Target, a type II toxin-antitoxin RelE/ParE family toxin from Actinomycetes: MYRDWVWWPNDPGRRSRALEEFKDLPKPVRGELLALIRRFLQGESRFKDVKDLGGGIKEIRHRAGNNHYRVLFFIEGEVCVGLTCFYKNQNKTERDDLERARSRRASYG

Starting binder, a nanobody numbered sequentially along its chain: QVQLVESGGGLVQVGGSLRLSCVVSGSNFSFLTIGWYRQAPGKRREMVADISGLGSTRYAGSVKGRFTISRDNAKKTSYLQMNNVKPEDTGVYYCRLGLRSRYWGQGTQVTVSS

The site takes in the target's N-terminal stretch from Arg3 to Trp7, the loop from Asn10 to Gly13, and neighbouring helix and strand surfaces. Initially, the binder's Val2, Ser27, Leu32, Leu97, Ser101 and Tyr103 gather around target Pro12, while its Asp50 and Arg100 form salt bridges with target Arg3 and Glu76. All structures and binding effects here are computed, not measured.

## Design 1: L32Y, D50S

The L32Y/D50S variant's affinity probably rises above that of the starting binder. In CDR1, Leu32 meets only target Pro12, whereas the larger Tyr32 also covers Asn10 and Asp11. Ser50 in CDR2 gives up the salt bridge to target Arg3, and binder Asn28 gains a hydrogen bond to target Lys23. Broader loop coverage may outweigh the lost bridge, though neither mutation is tested alone. This becomes the baseline.

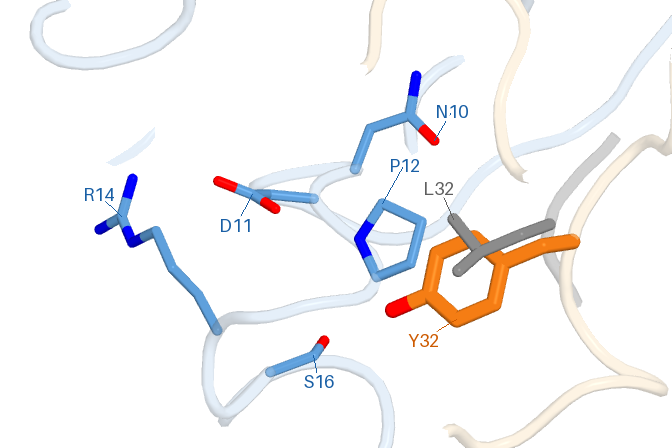
L32Y beside target Asn10, Asp11 and Pro12, with the old side chain gray, the new one orange and target residues blue. The close-ups each come from a single predicted structure, whose polar contacts are dashed; the discussion ignores those that don't recur across predictions.

## Design 2: T33S, R100N

T33S with R100N produces looser predicted binding than the baseline. Ser33 keeps threonine's hydrogen bond to target Asp4, but neutral Asn100 in CDR3 cannot replace the salt bridge to Glu76. Binder Asn28 also lets go of target Lys23. These lost polar contacts may explain the drop, and neither mutation is kept.

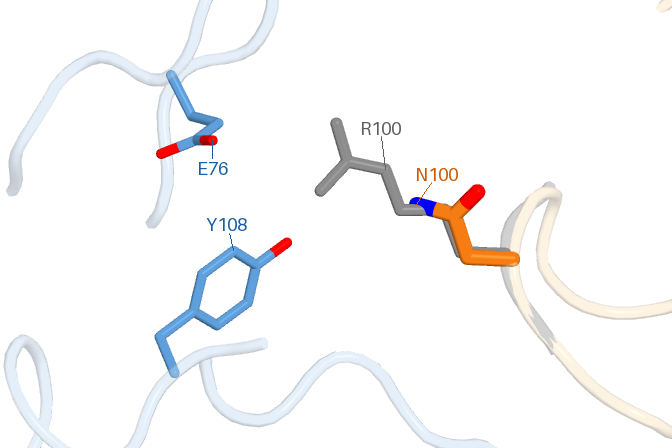
R100N near target Glu76 and Tyr108.

## Design 3: G53S

If the binder undergoes G53S, its complex is expected to form more readily. Gly53 in CDR2 has no lasting target contact, and serine only grazes target Trp5. That explains little, although replacing a flexible glycine might steady the loop. Ser53 joins the baseline.

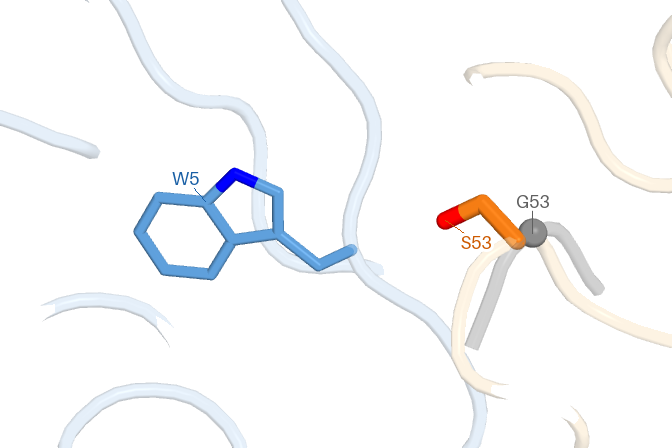
G53S next to target Trp5.

## Design 4: R58D, R100W

The R58D/R100W variant's affinity probably sinks far below the baseline. Binder Arg58 lies against target Arg3 and hydrogen-bonds to its backbone despite their like charges. Asp58 replaces this with a salt bridge, while Trp100 trades the Glu76 bridge for contact with target Val79. Matching charges at Arg3 evidently does not make up for what the pair removes.

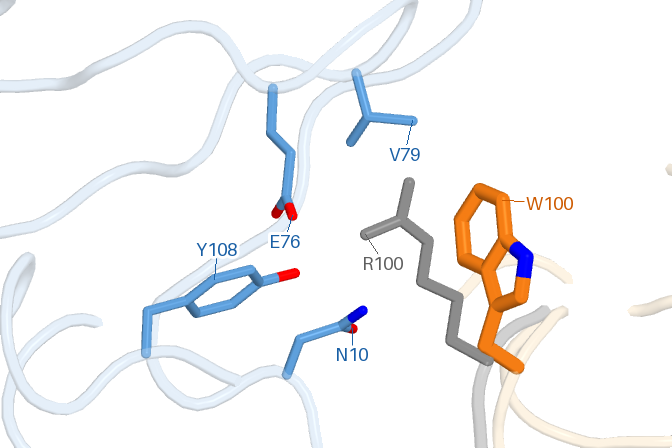
R100W among target Asn10, Glu76, Val79 and Tyr108.

## Design 5: R58K, R100G

R58K with R100G produces much looser binding in the model. Lys58 stays positive but leaves target Arg3 for a salt bridge with Glu78, and Gly100 has no side chain to reach Glu76. Binder Phe31 and Ser101 also lose touch with target Phe22 and Pro12, respectively. Either arginine could account for the loss, and both stay.

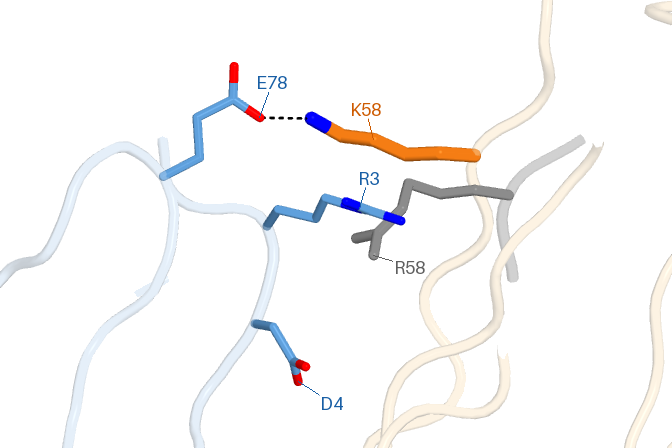
R58K near target Arg3, Asp4 and Glu78.

## Design 6: Y32W, L97E

If the binder takes Y32W and L97E, its complex is predicted to form far less readily. Both original residues rest against target Pro12, and the variant has no reliable placement. Tryptophan may crowd the loop, or glutamate may sit badly beside the nonpolar proline and acidic Asp11.

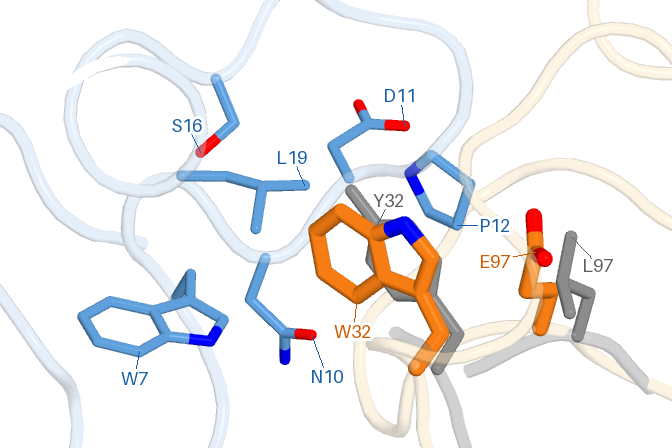
Y32W and L97E around target Asn10, Asp11 and Pro12.

## Design 7: F31Y

The F31Y variant's affinity probably stays level with the baseline. Phe31 in CDR1 lies against target Leu19, Phe22 and Lys23 on a helix. Tyrosine retains Leu19 and Lys23, so the ring seems to do much the same job with a hydroxyl attached. Phe31 stays.

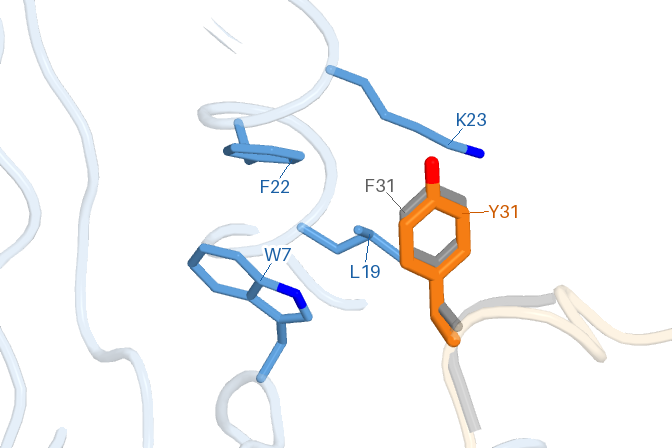
F31Y beside target Leu19, Phe22 and Lys23.

## Design 8: S53D, R100S

S53D with R100S produces far looser predicted binding. Ser53 only brushes target Trp5, while Arg100 pairs with Glu76. The variant's position is too uncertain to read new contacts, but adding an acid and removing a base may be unfavorable near these acidic parts of the target. The baseline is unchanged.

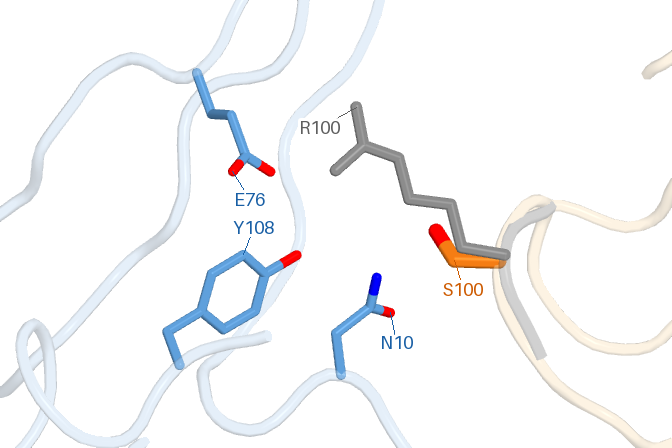
R100S, laid onto the earlier design's pose, near target Asn10, Glu76 and Tyr108.

## Design 9: Y32Q, T33Y

With Y32Q and T33Y, the complex is expected to form much less readily. Gln32 keeps only target Pro12 from tyrosine's footprint. Bulky Tyr33 loses the hydrogen bond to target Asp4 and merely skims it and Arg3. Binder Leu54 shifts from target Arg38 to Trp5, suggesting a resettled CDR2 that fails to compensate.

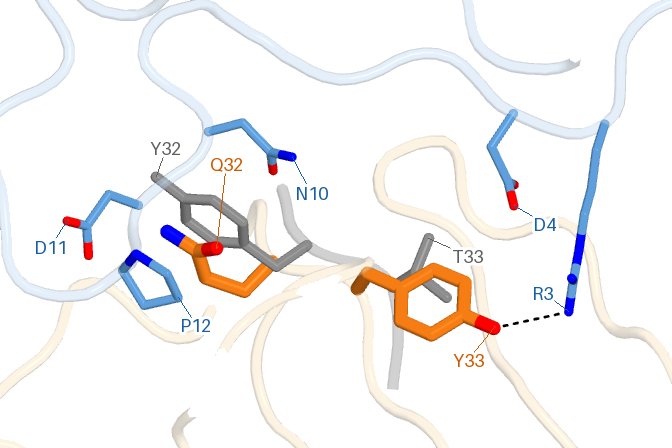
Y32Q and T33Y near target Arg3, Asp4 and Asn10 to Pro12.

## Design 10: R58M, L97D

The R58M/L97D variant's affinity probably falls well below the baseline, and no trustworthy binding arrangement emerges. Methionine lacks the group Arg58 can use to bond with target Arg3's backbone, and aspartate replaces a nonpolar neighbour of Pro12. As in design 6, an acid at binder position 97 is suspect, but it is never isolated.

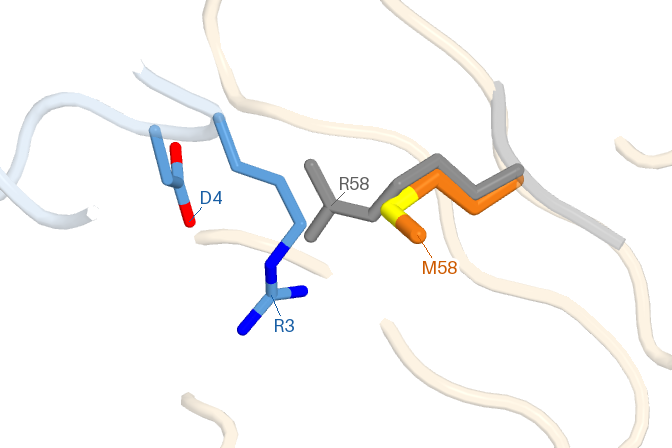
R58M beside target Arg3 and Asp4.

## Design 11: Y32L, L54S

Y32L with L54S produces much looser modelled binding, with no dependable docking position. Returning to Leu32 removes the ring spanning target Asn10 to Pro12, and Ser54 shortens the side chain that leans on target Arg38. Losing packing surface in both CDR1 and CDR2 is a plausible cause.

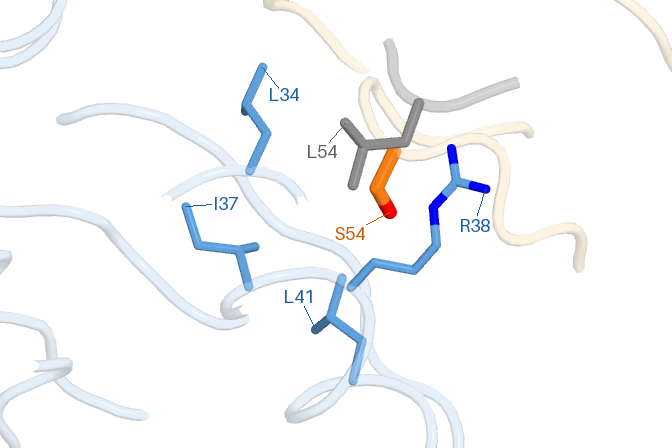
L54S facing target Leu34, Ile37, Arg38 and Leu41.

## Design 12: S27I

If the binder undergoes S27I, its complex is predicted to form far less readily. Ser27 sits against target Pro12 and, in the starting design, hydrogen-bonds to its backbone. The variant cannot be placed with confidence. This single mutation suggests that the spot has little room for a branched side chain, needs the hydroxyl, or both.

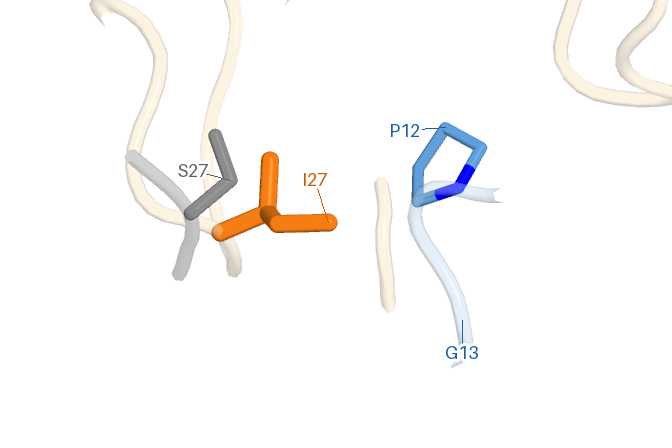
S27I next to target Pro12 and Gly13.

## Design 13: N28I, F31L

The N28I/F31L variant's affinity probably drops far below the baseline. Asn28 contacts target Leu19 and hydrogen-bonds to Lys23, whereas Ile28 only glances off Lys23. Leu31 retains just Leu19. CDR1's hold on the helix appears diminished, and new contacts from binder Arg58 and Arg100 to target Glu78 and Tyr108 do not rescue it.

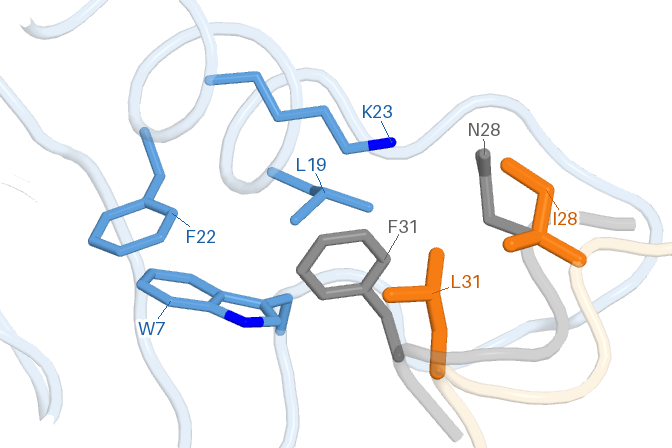
N28I and F31L near target Leu19, Phe22 and Lys23.

## Design 14: G26A, T33D

G26A with T33D produces roughly equivalent predicted binding. Ala26 loses glycine's faint contact with target Pro12, and Asp33 exchanges the hydrogen bond to target Asp4 for a like-charge encounter. Binder Val2 picks up Pro12, but the contacts do not really explain the tolerance. Neither mutation is carried forward.

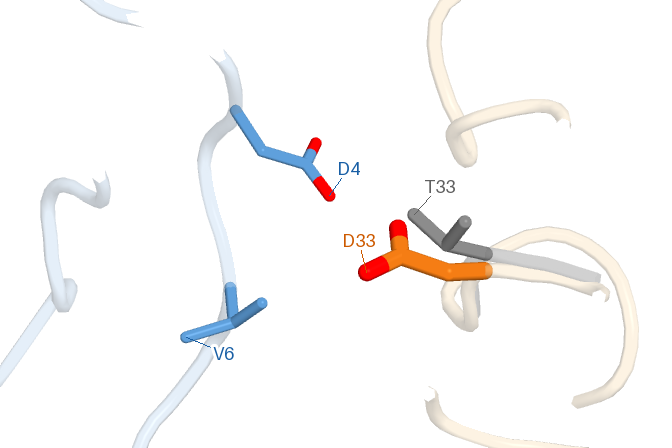
T33D beside target Asp4 and Val6.

## Design 15: R102K, Y103R

With R102K and Y103R, the complex is expected to form less readily. Binder position 102 has no stable target contact either way. Tyr103 hydrogen-bonds to target Asp11 and covers Pro12 and Gly13, none of which Arg103 does, despite a charge that complements Asp11. The missing ring is the likelier cause, though binder Arg100 also loses its Glu76 bridge.

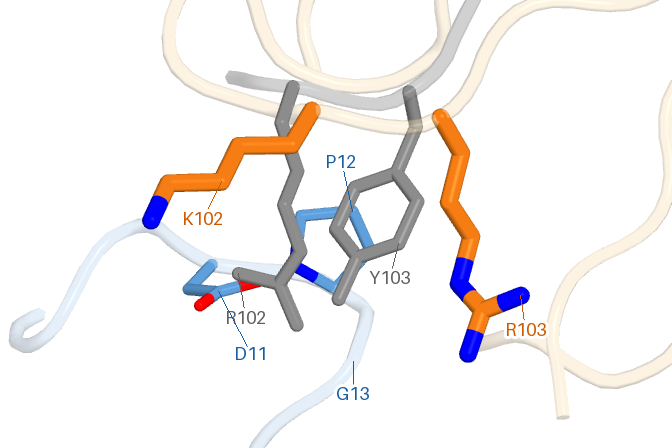
R102K and Y103R near target Asp11, Pro12 and Gly13.

## Design 16: S50D, L54F

The S50D/L54F variant's affinity probably rises above the baseline. Unlike Ser50, the restored Asp50 forms a salt bridge and a backbone hydrogen bond with target Arg3. Leu54 meets only target Arg38, while Phe54 spreads across Leu34, Ile37, Arg38 and Leu41, a largely nonpolar helix face suited to a ring.

Binder Ser52 and Ser53 now engage target Asp4, and Ser56 bonds to Arg3. Together these gains appear to outweigh the loss of Arg100's Glu76 bridge. Both mutations enter the baseline, with the credit shared.

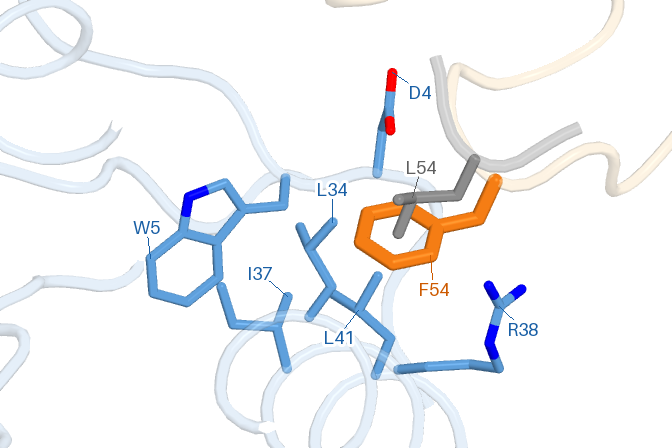
L54F among target Trp5, Leu34, Ile37, Arg38 and Leu41.

## Design 17: Y103L

Y103L produces looser predicted binding than the updated baseline. Leucine still touches target Pro12 but loses tyrosine's contacts and hydrogen bonds with Asp11 and Gly13. Binder Ser27's bond to the Pro12 backbone also goes. Nonpolar contact alone seems insufficient here, so Tyr103 stays.

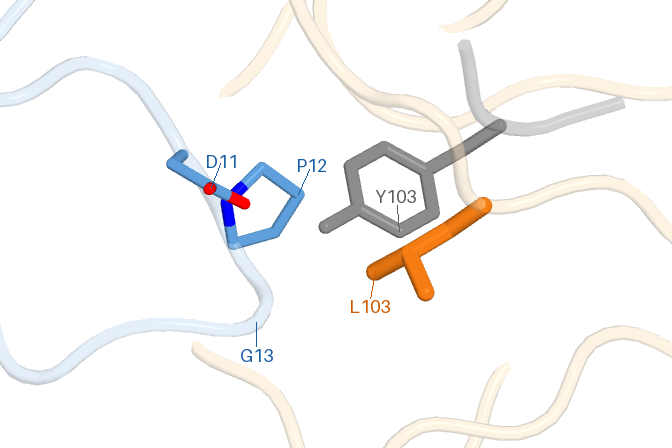
Y103L beside target Asp11, Pro12 and Gly13.

## What the target wants

The best overall is design 16, predicted to bind far better than the start. It carries L32Y, G53S and L54F, with position 50 back at aspartate.

Final binder: QVQLVESGGGLVQVGGSLRLSCVVSGSNFSFYTIGWYRQAPGKRREMVADISSFGSTRYAGSVKGRFTISRDNAKKTSYLQMNNVKPEDTGVYYCRLGLRSRYWGQGTQVTVSS

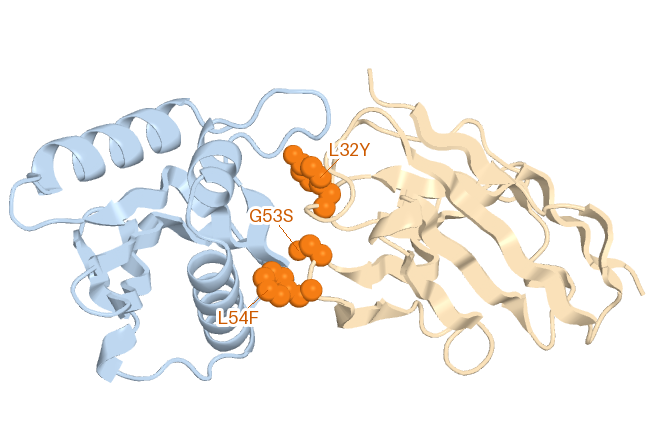
The final complex, with the target pale blue, the binder pale orange and side chains that differ from the start as orange spheres.

The predictions favor enclosing the target's Pro12 loop with binder tyrosines at 32 and 103, a small polar Ser27 and a nonpolar Leu97. Against target Leu19 and Lys23, they favor a hydrogen-bonding Asn28 and an aromatic at 31, where phenylalanine and tyrosine perform alike.

In CDR2, they favor Phe54 on the target's Leu34 to Leu41 helix face together with Asp50 at Arg3, supported by Ser53 near Asp4 and Arg58 between Arg3 and Glu78. Binder Arg100 is safest retained: every design replacing it fares worse, although each carries another mutation and its salt bridge is absent from the final complex.

The clearest things to avoid are isoleucine at binder position 27 and loss of Tyr103. Paired mutations also caution against acids at 53 or 97, bulk at 33, and smaller side chains at 31, 32 or 54.